# Shaping a minibinder against a Corethron hystrix NAD-binding domain protein

The target is a 3-hydroxyisobutyrate dehydrogenase-like NAD-binding domain-containing protein from Corethron hystrix, possibly just one domain of it.

Target sequence: MCHQLLAGVHICAAAETLSLAAKAGVDPDQMYKVVSGAAGDSWMFQDRGKRMIETADPSTMMKLNDHVKDLANINQEAIELMCHTPLTSAALQQFVAAEALGLGTSDDSTVVKAYERISGVPVCNRDHELKDEKKNEWGGQSTTHLL

Starting design, a 94-residue minibinder: SVKEAFEKLDGASKEEQLAFSLEMMDYFYENIDEAKQYLIKNRGYSEERADKFMKSMDAIDEVLQDFKKNGASKEAVRLMYLTLKFQMSFILGQ

Predicted structure:
Amino acid sequence: MCHQLLAGVHICAAAETLSLAAKAGVDPDQMYKVVSGAAGDSWMFQDRGKRMIETADPSTMMKLNDHVKDLANINQEAIELMCHTPLTSAALQQFVAAEALGLGTSDDSTVVKAYERISGVPVCNRDHELKDEKKNEWGGQSTTHLL
Amino acid sequence: SVKEAFEKLDGASKEEQLAFSLEMMDYFYENIDEAKQYLIKNRGYSEERADKFMKSMDAIDEVLQDFKKNGASKEAVRLMYLTLKFQMSFILGQ
């Protein structure tokens, strides 16, 4: 249970920090490299953060809805122990949002799509060259059409 | 001190933050052996962990060089300025 708490929280933290970088206009591929050697790193950040930046359509390695079930169970057991676990509850809501988008049987890294749906900016940058024309996909999307 | 300079620049323009960040990367590379030894001796880093820190700094420099060449938003510069400030805190001893 404690391991699954950390796994779920770290996957959501990876999605959130890469989404923040993308929204600020920093290439998520580059931010991934920055974090991977820094104190904020984790095994789950490297493993699932890599999947988030490499492809918008990852093969399923671990189903997203397994995290929904596991984090809900952790919340139930924490209540019985009178042990508060607010980060578990926050992470659960991100996986629930992704499940509501239809991603329950997709890879758990697709939780990043719940972030992208709200931020309006993709995390995946497939390339160094040719994705959607290089320009609209990350960093610069926010207000261009409002002006 | 470098720490004091960072504190004064937290509210500065993106041009000032970018220029200072580039200057700090030059300082870091000019003193890279001292920085690595500080991590090992004073922070208890293994050689491997110190090398990962150096790769993180290389990635920061790569972003900053791209900003210098191609421009960047105020928000992107500020994010990288604060990232560098945090990383430098591990090697400045203050």
């Amino acid at each position: 249970m404690c391991h699954q708490l950390l796994a779920g929280v770290h996957i959501c933290a990876a999605a959130e920090t890469l989404s923040l970088a993308a929204k600020a206009g920093v290439d998520p591929d580059q931010m991934y490299k920055v974090v991977s050697g820094a104190a904020g790193d984790s095994w789950m950040f490297q493993d699932r953060g890599k999947r988030m930046i490499e492809t918008a359509d990852p093969s399923t390695m671990m189903k997203l809805n397994d995290h929904v079930k596991d984090l809900a169970n952790i919340n139930q057991e924490a209540i019985e122990l009178m042990c508060h676990t607010p980060l578990t509850s926050a992470a659960l809501q991100q996986f629930v949002a992704a499940e509501a988008l239809g991603l329950g049987t997709s890879d758990d890294s697709t939780v990043v799509k719940a972030y992208e749906r709200i931020s309006g900016v993709p995390v995946c940058n497939r390339d160094h060259e040719l994705k959607d024309e290089k320009k609209n996909e990350w960093g610069g999307q926010s207000t261009t059409h409002l002006l | 001190s470098v720490k004091e300079a960072f504190e004064k620049l937290d509210g500065a323009s993106k041009e000032e933050q970018l220029a200072f960040s580039l200057e700090m990367m030059d300082y870091f590379y000019e003193n890279i052996d001292e920085a690595k030894q500080y991590l090992i001796k004073n922070r208890g880093y293994s050689e491997e962990r110190a090398d990962k820190f150096m790769k993180s700094m290389d990635a920061i420099d790569e972003v900053l060089q791209d900003f210098k060449k191609n421009g960047a938003s105020k928000e992107a510069v500020r994010l990288m300025y604060l990232t560098l400030k945090f990383q430098m805190s591990f090697i400045l001893g203050q």

Every structure and every verdict on binding here comes from prediction, with nothing measured.

The binder engages the target through helices 3 and 4. On helix 3, Ser56 hydrogen-bonds to the backbone of target Val34 and rests on Gly37, while Ala59, Ile60 and Val63 cover target Lys33, Val34 and Gln30. The binder's loop residue Ser73 and its helix 4 residues Glu75 and Ala76 gather around target Ala24. Further along, Leu79 and Met80 meet target Val26, and Phe90 reaches target Ala39.

All substitutions are in the binder. Each mutant is built on the running best and compared with it.

## The periphery and the contacts near target Ala24 and Gly37

Problem: Ala35, on helix 2, has no lasting contact with the target. What does A35H do?

Solution: The mutant is level with the start in silico and is set aside. His35 makes no steady contact either, and Ser56 slips off target Gly37 at no evident cost.

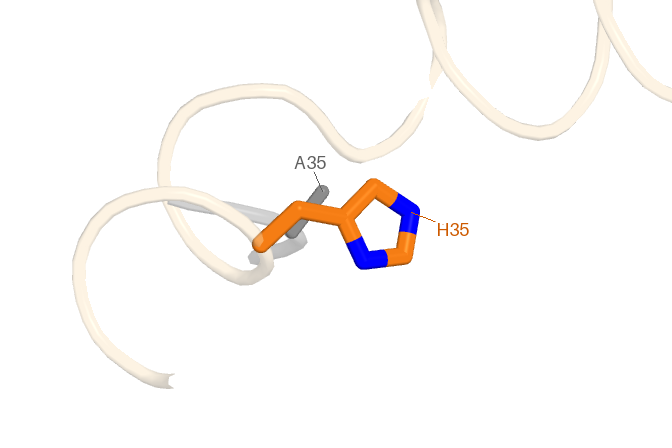
A35H, with the old side chain gray and the new one orange; target residues, blue in the close-ups, are too distant to appear here. Throughout, dashed lines are the polar contacts of just the one model drawn; the text goes by what most predictions agree on, which may be fewer bonds.

Problem: Ala76 shares a backbone hydrogen bond with target Ala24 and lies against Gly25. How does A76F fare?

Solution: It underperforms badly in silico, and no reliable pose emerges. Where the two backbones approach so closely, there is probably no room for a phenyl ring.

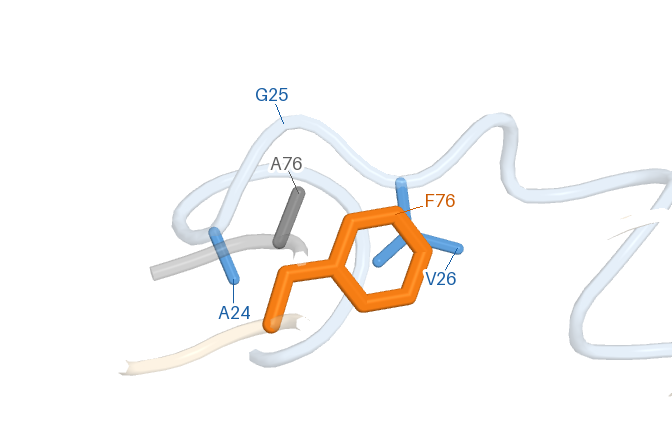
A76F beside target Ala24, Gly25 and Val26.

Problem: Ser56 bonds to the backbone of target Val34, and Glu75 leans on target Ala24. What follows from S56R/E75W?

Solution: This pair underperforms in silico. The binder cannot be placed with confidence; either large side chain might crowd the interface.

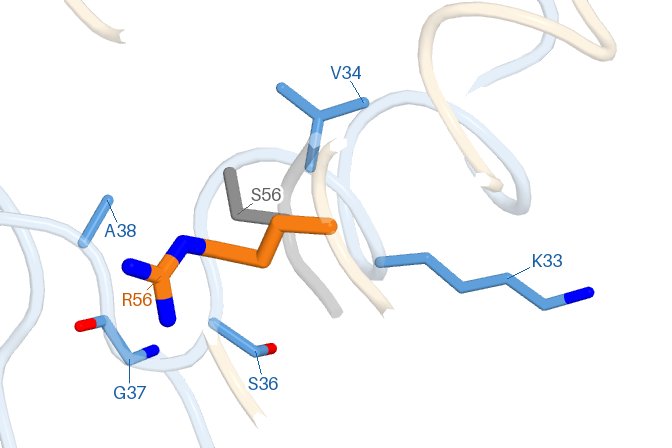
S56R with target Lys33, Val34, Ser36, Gly37 and Ala38.

Problem: Neither Leu9 on helix 1 nor Arg43 on helix 2 steadily touches the target. Does L9M/R43Q matter?

Solution: Performance in silico is essentially unchanged, so the start stays. Both positions remain out of contact. Binder Phe86 and Gln87 pick up target Ala39 and Ala38, respectively, while Ser56 leaves Gly37.

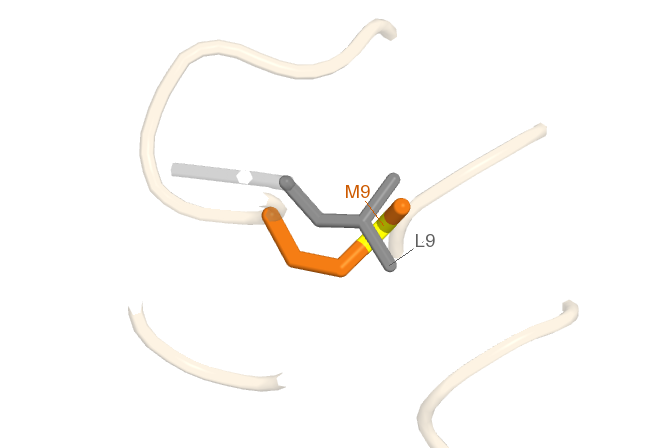
L9M, with no target residue near enough to draw.

Problem: Lys52 grazes target Gly37, and Ser73 hydrogen-bonds to the backbone of target Ala24. What about K52A/S73Q?

Solution: The mutant outperforms the start in silico and becomes the running best. Ala52 settles on target Gly37 as Ser56 loses that contact, and Gln73 keeps the bond to Ala24. These modest shifts do not reveal which substitution helps.

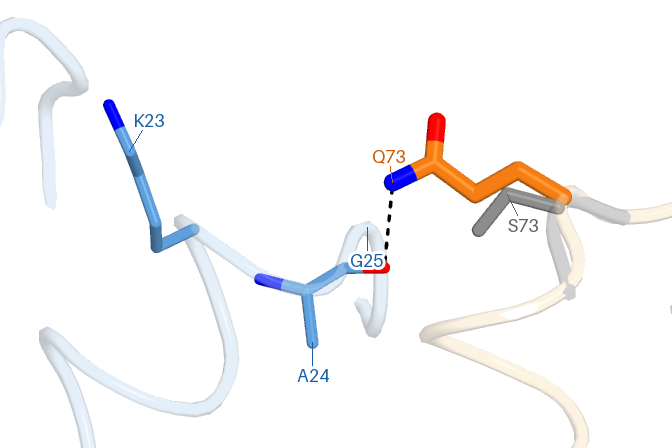
S73Q next to target Lys23, Ala24 and Gly25.

Problem: Arg43 and the helix 3 residue Lys68 both lack steady target contacts. What comes of R43Y/K68A?

Solution: The result is a tie in silico, and neither change is kept. The new side chains also stay clear of the target, which likely explains why removing these positive charges matters little.

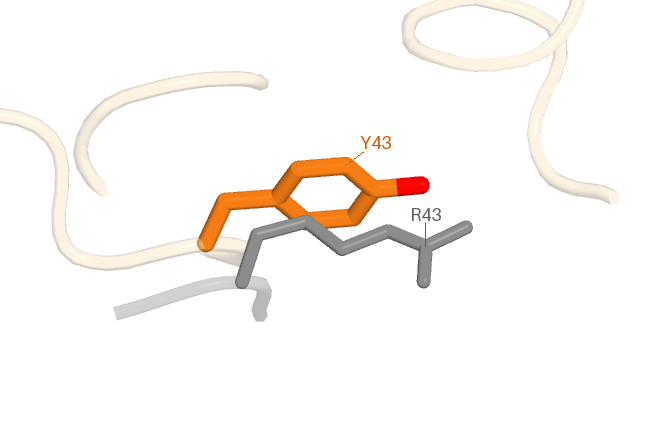
R43Y, with no target residue within drawing range.

## Helices 3 and 4 along the target's 21–39 stretch

Problem: Glu75 rests on target Ala24, and Leu79 nestles among target Ala24, Val26 and Met31. How does E75L/L79Q compare?

Solution: It underperforms the running best in silico. Leu75 only brushes Ala24, and Gln79 keeps Ala24 but gives up Val26 and Met31. Binder Met80 also shifts from target Val26 to Val34. A polar amide may suit this greasy patch poorly, though the paired change clouds the cause.

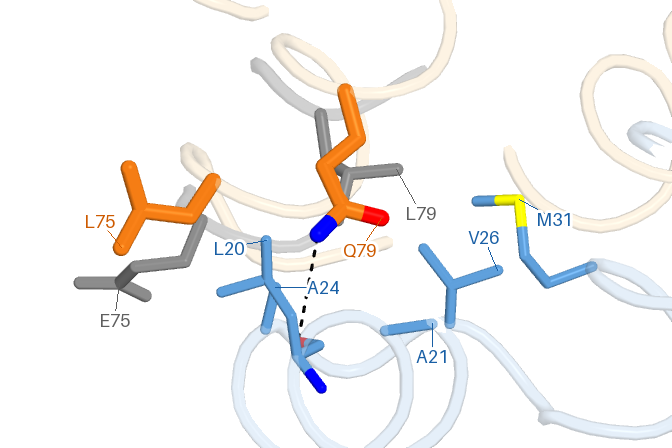
L79Q and E75L with target Leu20, Ala21, Ala24, Val26 and Met31.

Problem: Ala52 sits on target Gly37, while Met88 has no regular partner on the target. What happens with A52K/M88F, which restores the lysine?

Solution: The two designs perform alike in silico, and the running best stands. Lys52 also lies against Gly37, and Phe88 finds no steady contact. This suggests that alanine at 52 is not essential to the earlier gain.

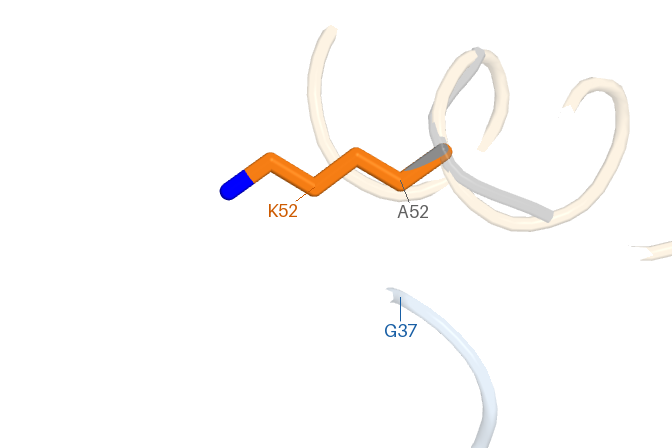
A52K beside target Gly37.

Problem: Ala59 presses against target Lys33 and Val34, and Gln87 skims target Ala38 and Ala39. Where does A59W/Q87V land?

Solution: It underperforms by a wide margin in silico, with no dependable pose. Tryptophan in an alanine's space between helices is the likelier culprit, but it is not tested alone.

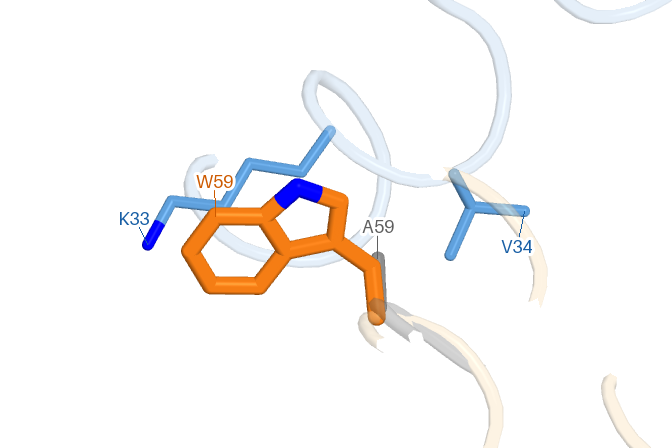
A59W near target Lys33 and Val34, with the mutant laid onto the earlier design's pose.

Problem: Leu79 contacts target Ala24, Val26 and Met31. What does L79Q do by itself?

Solution: Alone, it too underperforms in silico. Gln79 scarcely reaches Ala24, and binder Met80 again trades target Val26 for Val34. A new bond from binder Gln87 to the backbone of target Ala39 does not make up the difference. Position 79 appears to need a hydrophobic side chain, and L79Q could account for the earlier drop with E75L.

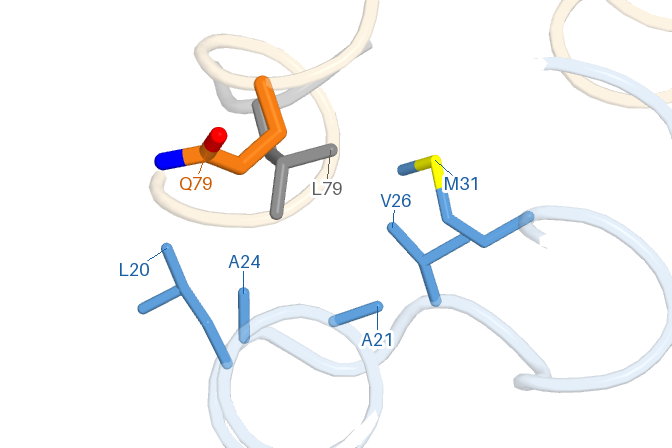
L79Q with target Leu20, Ala21, Ala24, Val26 and Met31.

Problem: Glu75 and Ala76 both meet target Ala24, the latter through its backbone. What is the effect of E75Y/A76Q?

Solution: The mutant underperforms severely in silico. Tyr75 hardly touches Ala24. Gln76 bonds to the backbone of target Gly25 and contacts Gly25 and Val26, but the hydrogen bonds from binder positions 73 and 76 to Ala24 are gone. As with A76F, extra bulk at 76 plausibly disturbs the close fit, although Tyr75 may contribute.

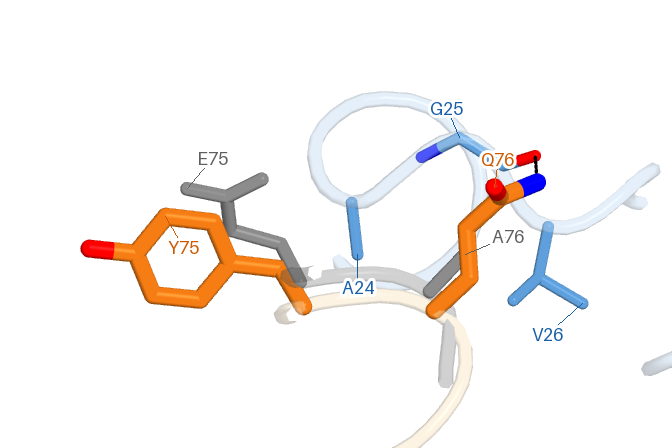
A76Q and E75Y beside target Ala24, Gly25 and Val26.

Problem: Ala52 lies on target Gly37, and Gln87 lightly touches target Ala38 and Ala39. What do the acids of A52D/Q87D bring?

Solution: There is no clear difference in silico, so they are not adopted. Both aspartates merely graze the target. Binder Phe53 and Ser56 gain contact with target Ala38, while Ser56 loses its bond to Val34, so that bond may be dispensable.

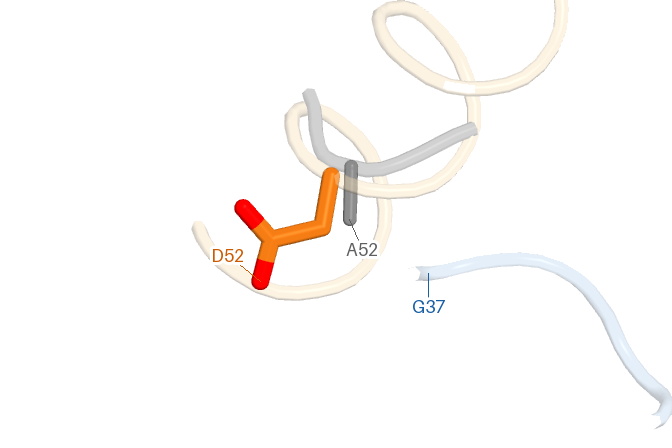
A52D next to target Gly37.

Problem: Ser56 bonds to the backbone of target Val34, and Glu62 brushes target Gln30 and Lys33. How does S56D/E62R perform?

Solution: In silico it underperforms heavily, and its placement is uncertain. Aspartate could be repelled by nearby backbone carbonyls, or Arg62 by target Lys33. Both mutants that replace Ser56 lose ground, hinting at a need for something small and neutral, but each carries another substitution.

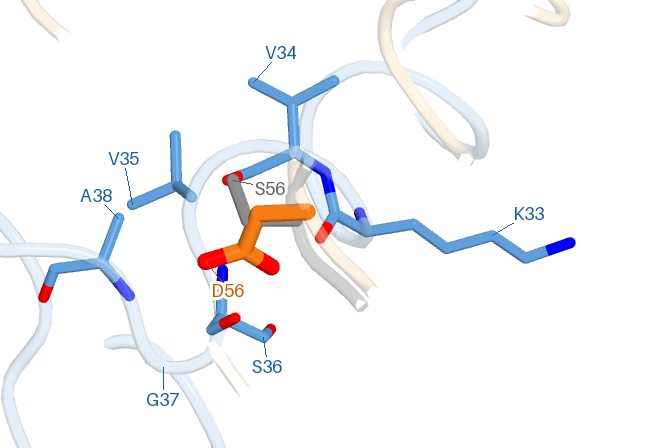
S56D with target Lys33, Val34, Val35, Ser36, Gly37 and Ala38.

## The rim and the helix 4 face

Problem: Phe28 on helix 2 has no steady target contact, and Phe53 just reaches target Gly37. What does F28H/F53A yield?

Solution: It outperforms the running best in silico and takes its place. His28 stays out of contact, and Ala53 still only grazes Gly37. Binder Leu79 gains target Ala21, while Ala52 leaves Gly37. The contacts offer no clear explanation for the gain.

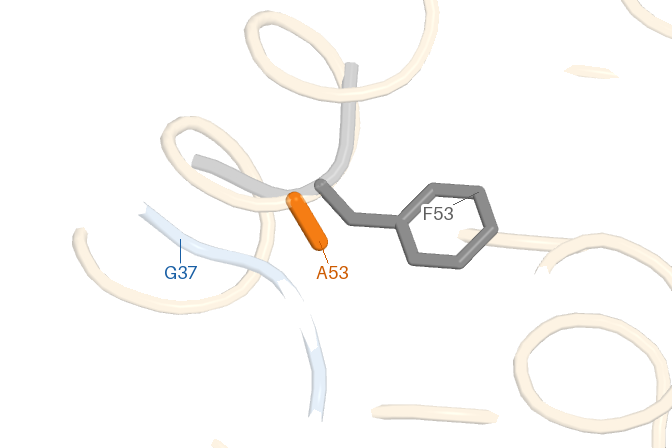
F53A beside target Gly37.

Problem: Glu75 lies against target Ala24. What happens with E75M alone?

Solution: Met75 outperforms the glutamate in silico and is carried forward. It still rests on Ala24, whose methyl group probably prefers a flexible nonpolar neighbor to a charged one. Elsewhere, binder Ser56 regains target Gly37 and Gln87 bonds to the backbone of target Ala39, while Gln73 loses its bond to Ala24 and Leu79 leaves Ala21 and Ala24. Tryptophan, leucine and tyrosine at 75 appear only in pairs, so their own effects remain unknown.

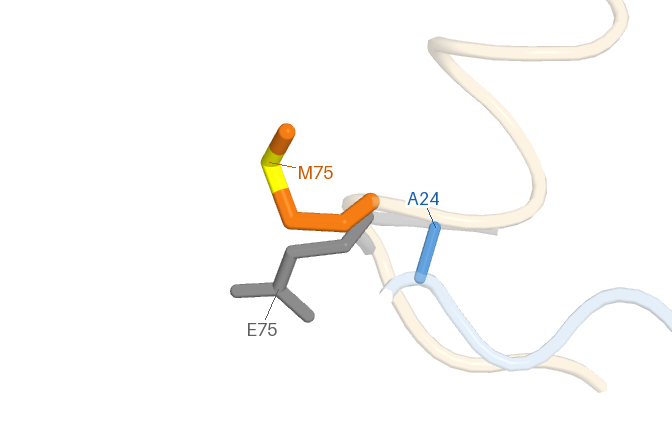
E75M against target Ala24.

Problem: Glu62 lightly touches target Gln30, as Phe67 does target Val26. Does E62Y/F67Y change things?

Solution: The mutant holds even in silico and is not retained. Tyr62 now lies against Gln30, and Tyr67 skims Gly25 and Val26. Added contact at this edge seems to be worth little.

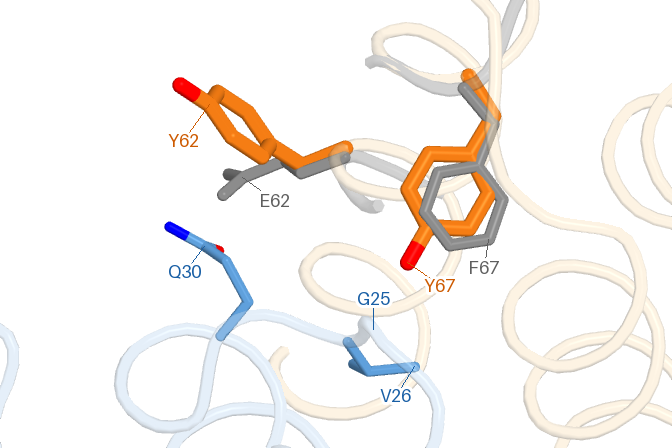
E62Y and F67Y with target Gly25, Val26 and Gln30.

Problem: Phe90 covers target Ala39. How does F90K fare?

Solution: This single substitution underperforms sharply in silico. Lys90 makes no lasting contact, binder Ser56 and Gln87 leave target Ala38, and Gln87 loses its bond to Ala39. Leu79 gains contacts further back along the helix, but not enough to compensate. The ring likely anchors this end by shielding a nonpolar loop surface, a job poorly suited to lysine.

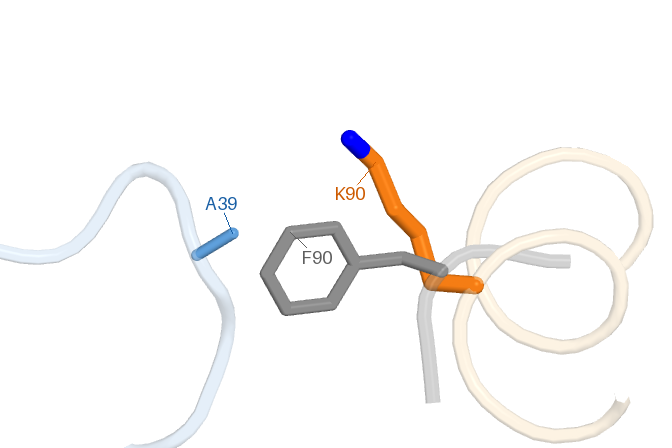
F90K beside target Ala39.

Problem: Arg78 has no steady target contact, and Thr83 barely reaches target Val34. What results from R78L/T83I?

Solution: The pair outperforms the running best in silico and is kept. Leu78 remains out of contact, whereas Ile83 fits against target Met31 and Val34, and binder Leu79 moves from Val26 to Met31. Replacing threonine's hydroxyl with hydrocarbon plausibly fills out the hydrophobic patch, though Leu78 may also play a part.

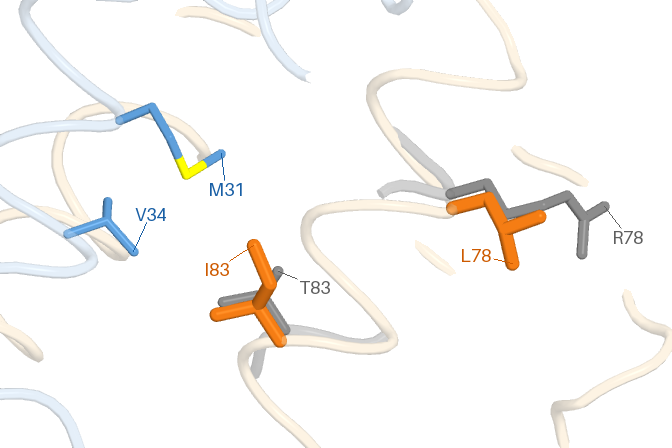
T83I and R78L with target Met31 and Val34.

## The complex as a whole

The best design overall carries F28H/K52A/F53A/S73Q/E75M/R78L/T83I. It far outperforms the start in silico, and its interface is predicted with confidence.

Final design: SVKEAFEKLDGASKEEQLAFSLEMMDYHYENIDEAKQYLIKNRGYSEERADAAMKSMDAIDEVLQDFKKNGAQKMAVLLMYLILKFQMSFILGQ

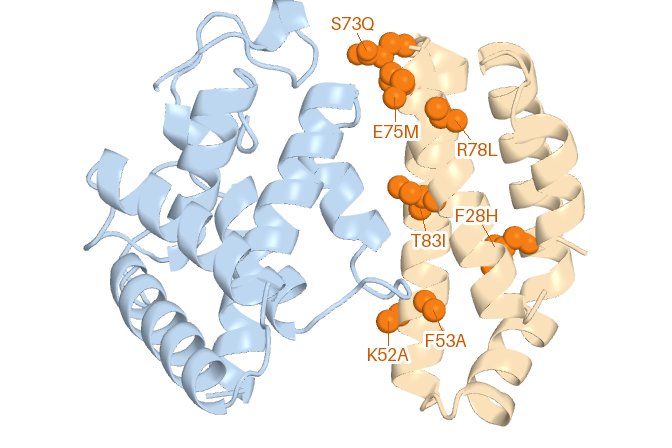
The final complex, with the target pale blue, the binder pale orange and side chains that differ from the start as orange spheres.

The predictions favor a nonpolar face on binder helix 4: Met75 on target Ala24, Leu79 on Ala21 and Met31, Met80 on Val26 and Val34, Ile83 on Met31 and Val34, and Phe90 on Ala39. Single substitutions support methionine at 75, leucine at 79 and phenylalanine at 90.

They also favor small residues where the chains come closest: binder Ala76 at target Ala24 and Gly25 and, less certainly, Ser56 and Ala59 at target Val34. Binder Ile60 and Val63 complete the helix 3 face. Hydrogen bonds run from binder Ser56, Ala76 and Gln87 to the target backbone, and from Asp66 to target Gln30.

The modelled outcomes argue against bulk at binder position 76, glutamine at 79 and lysine at 90, and more tentatively against bulk at 59 or a charged residue at 56.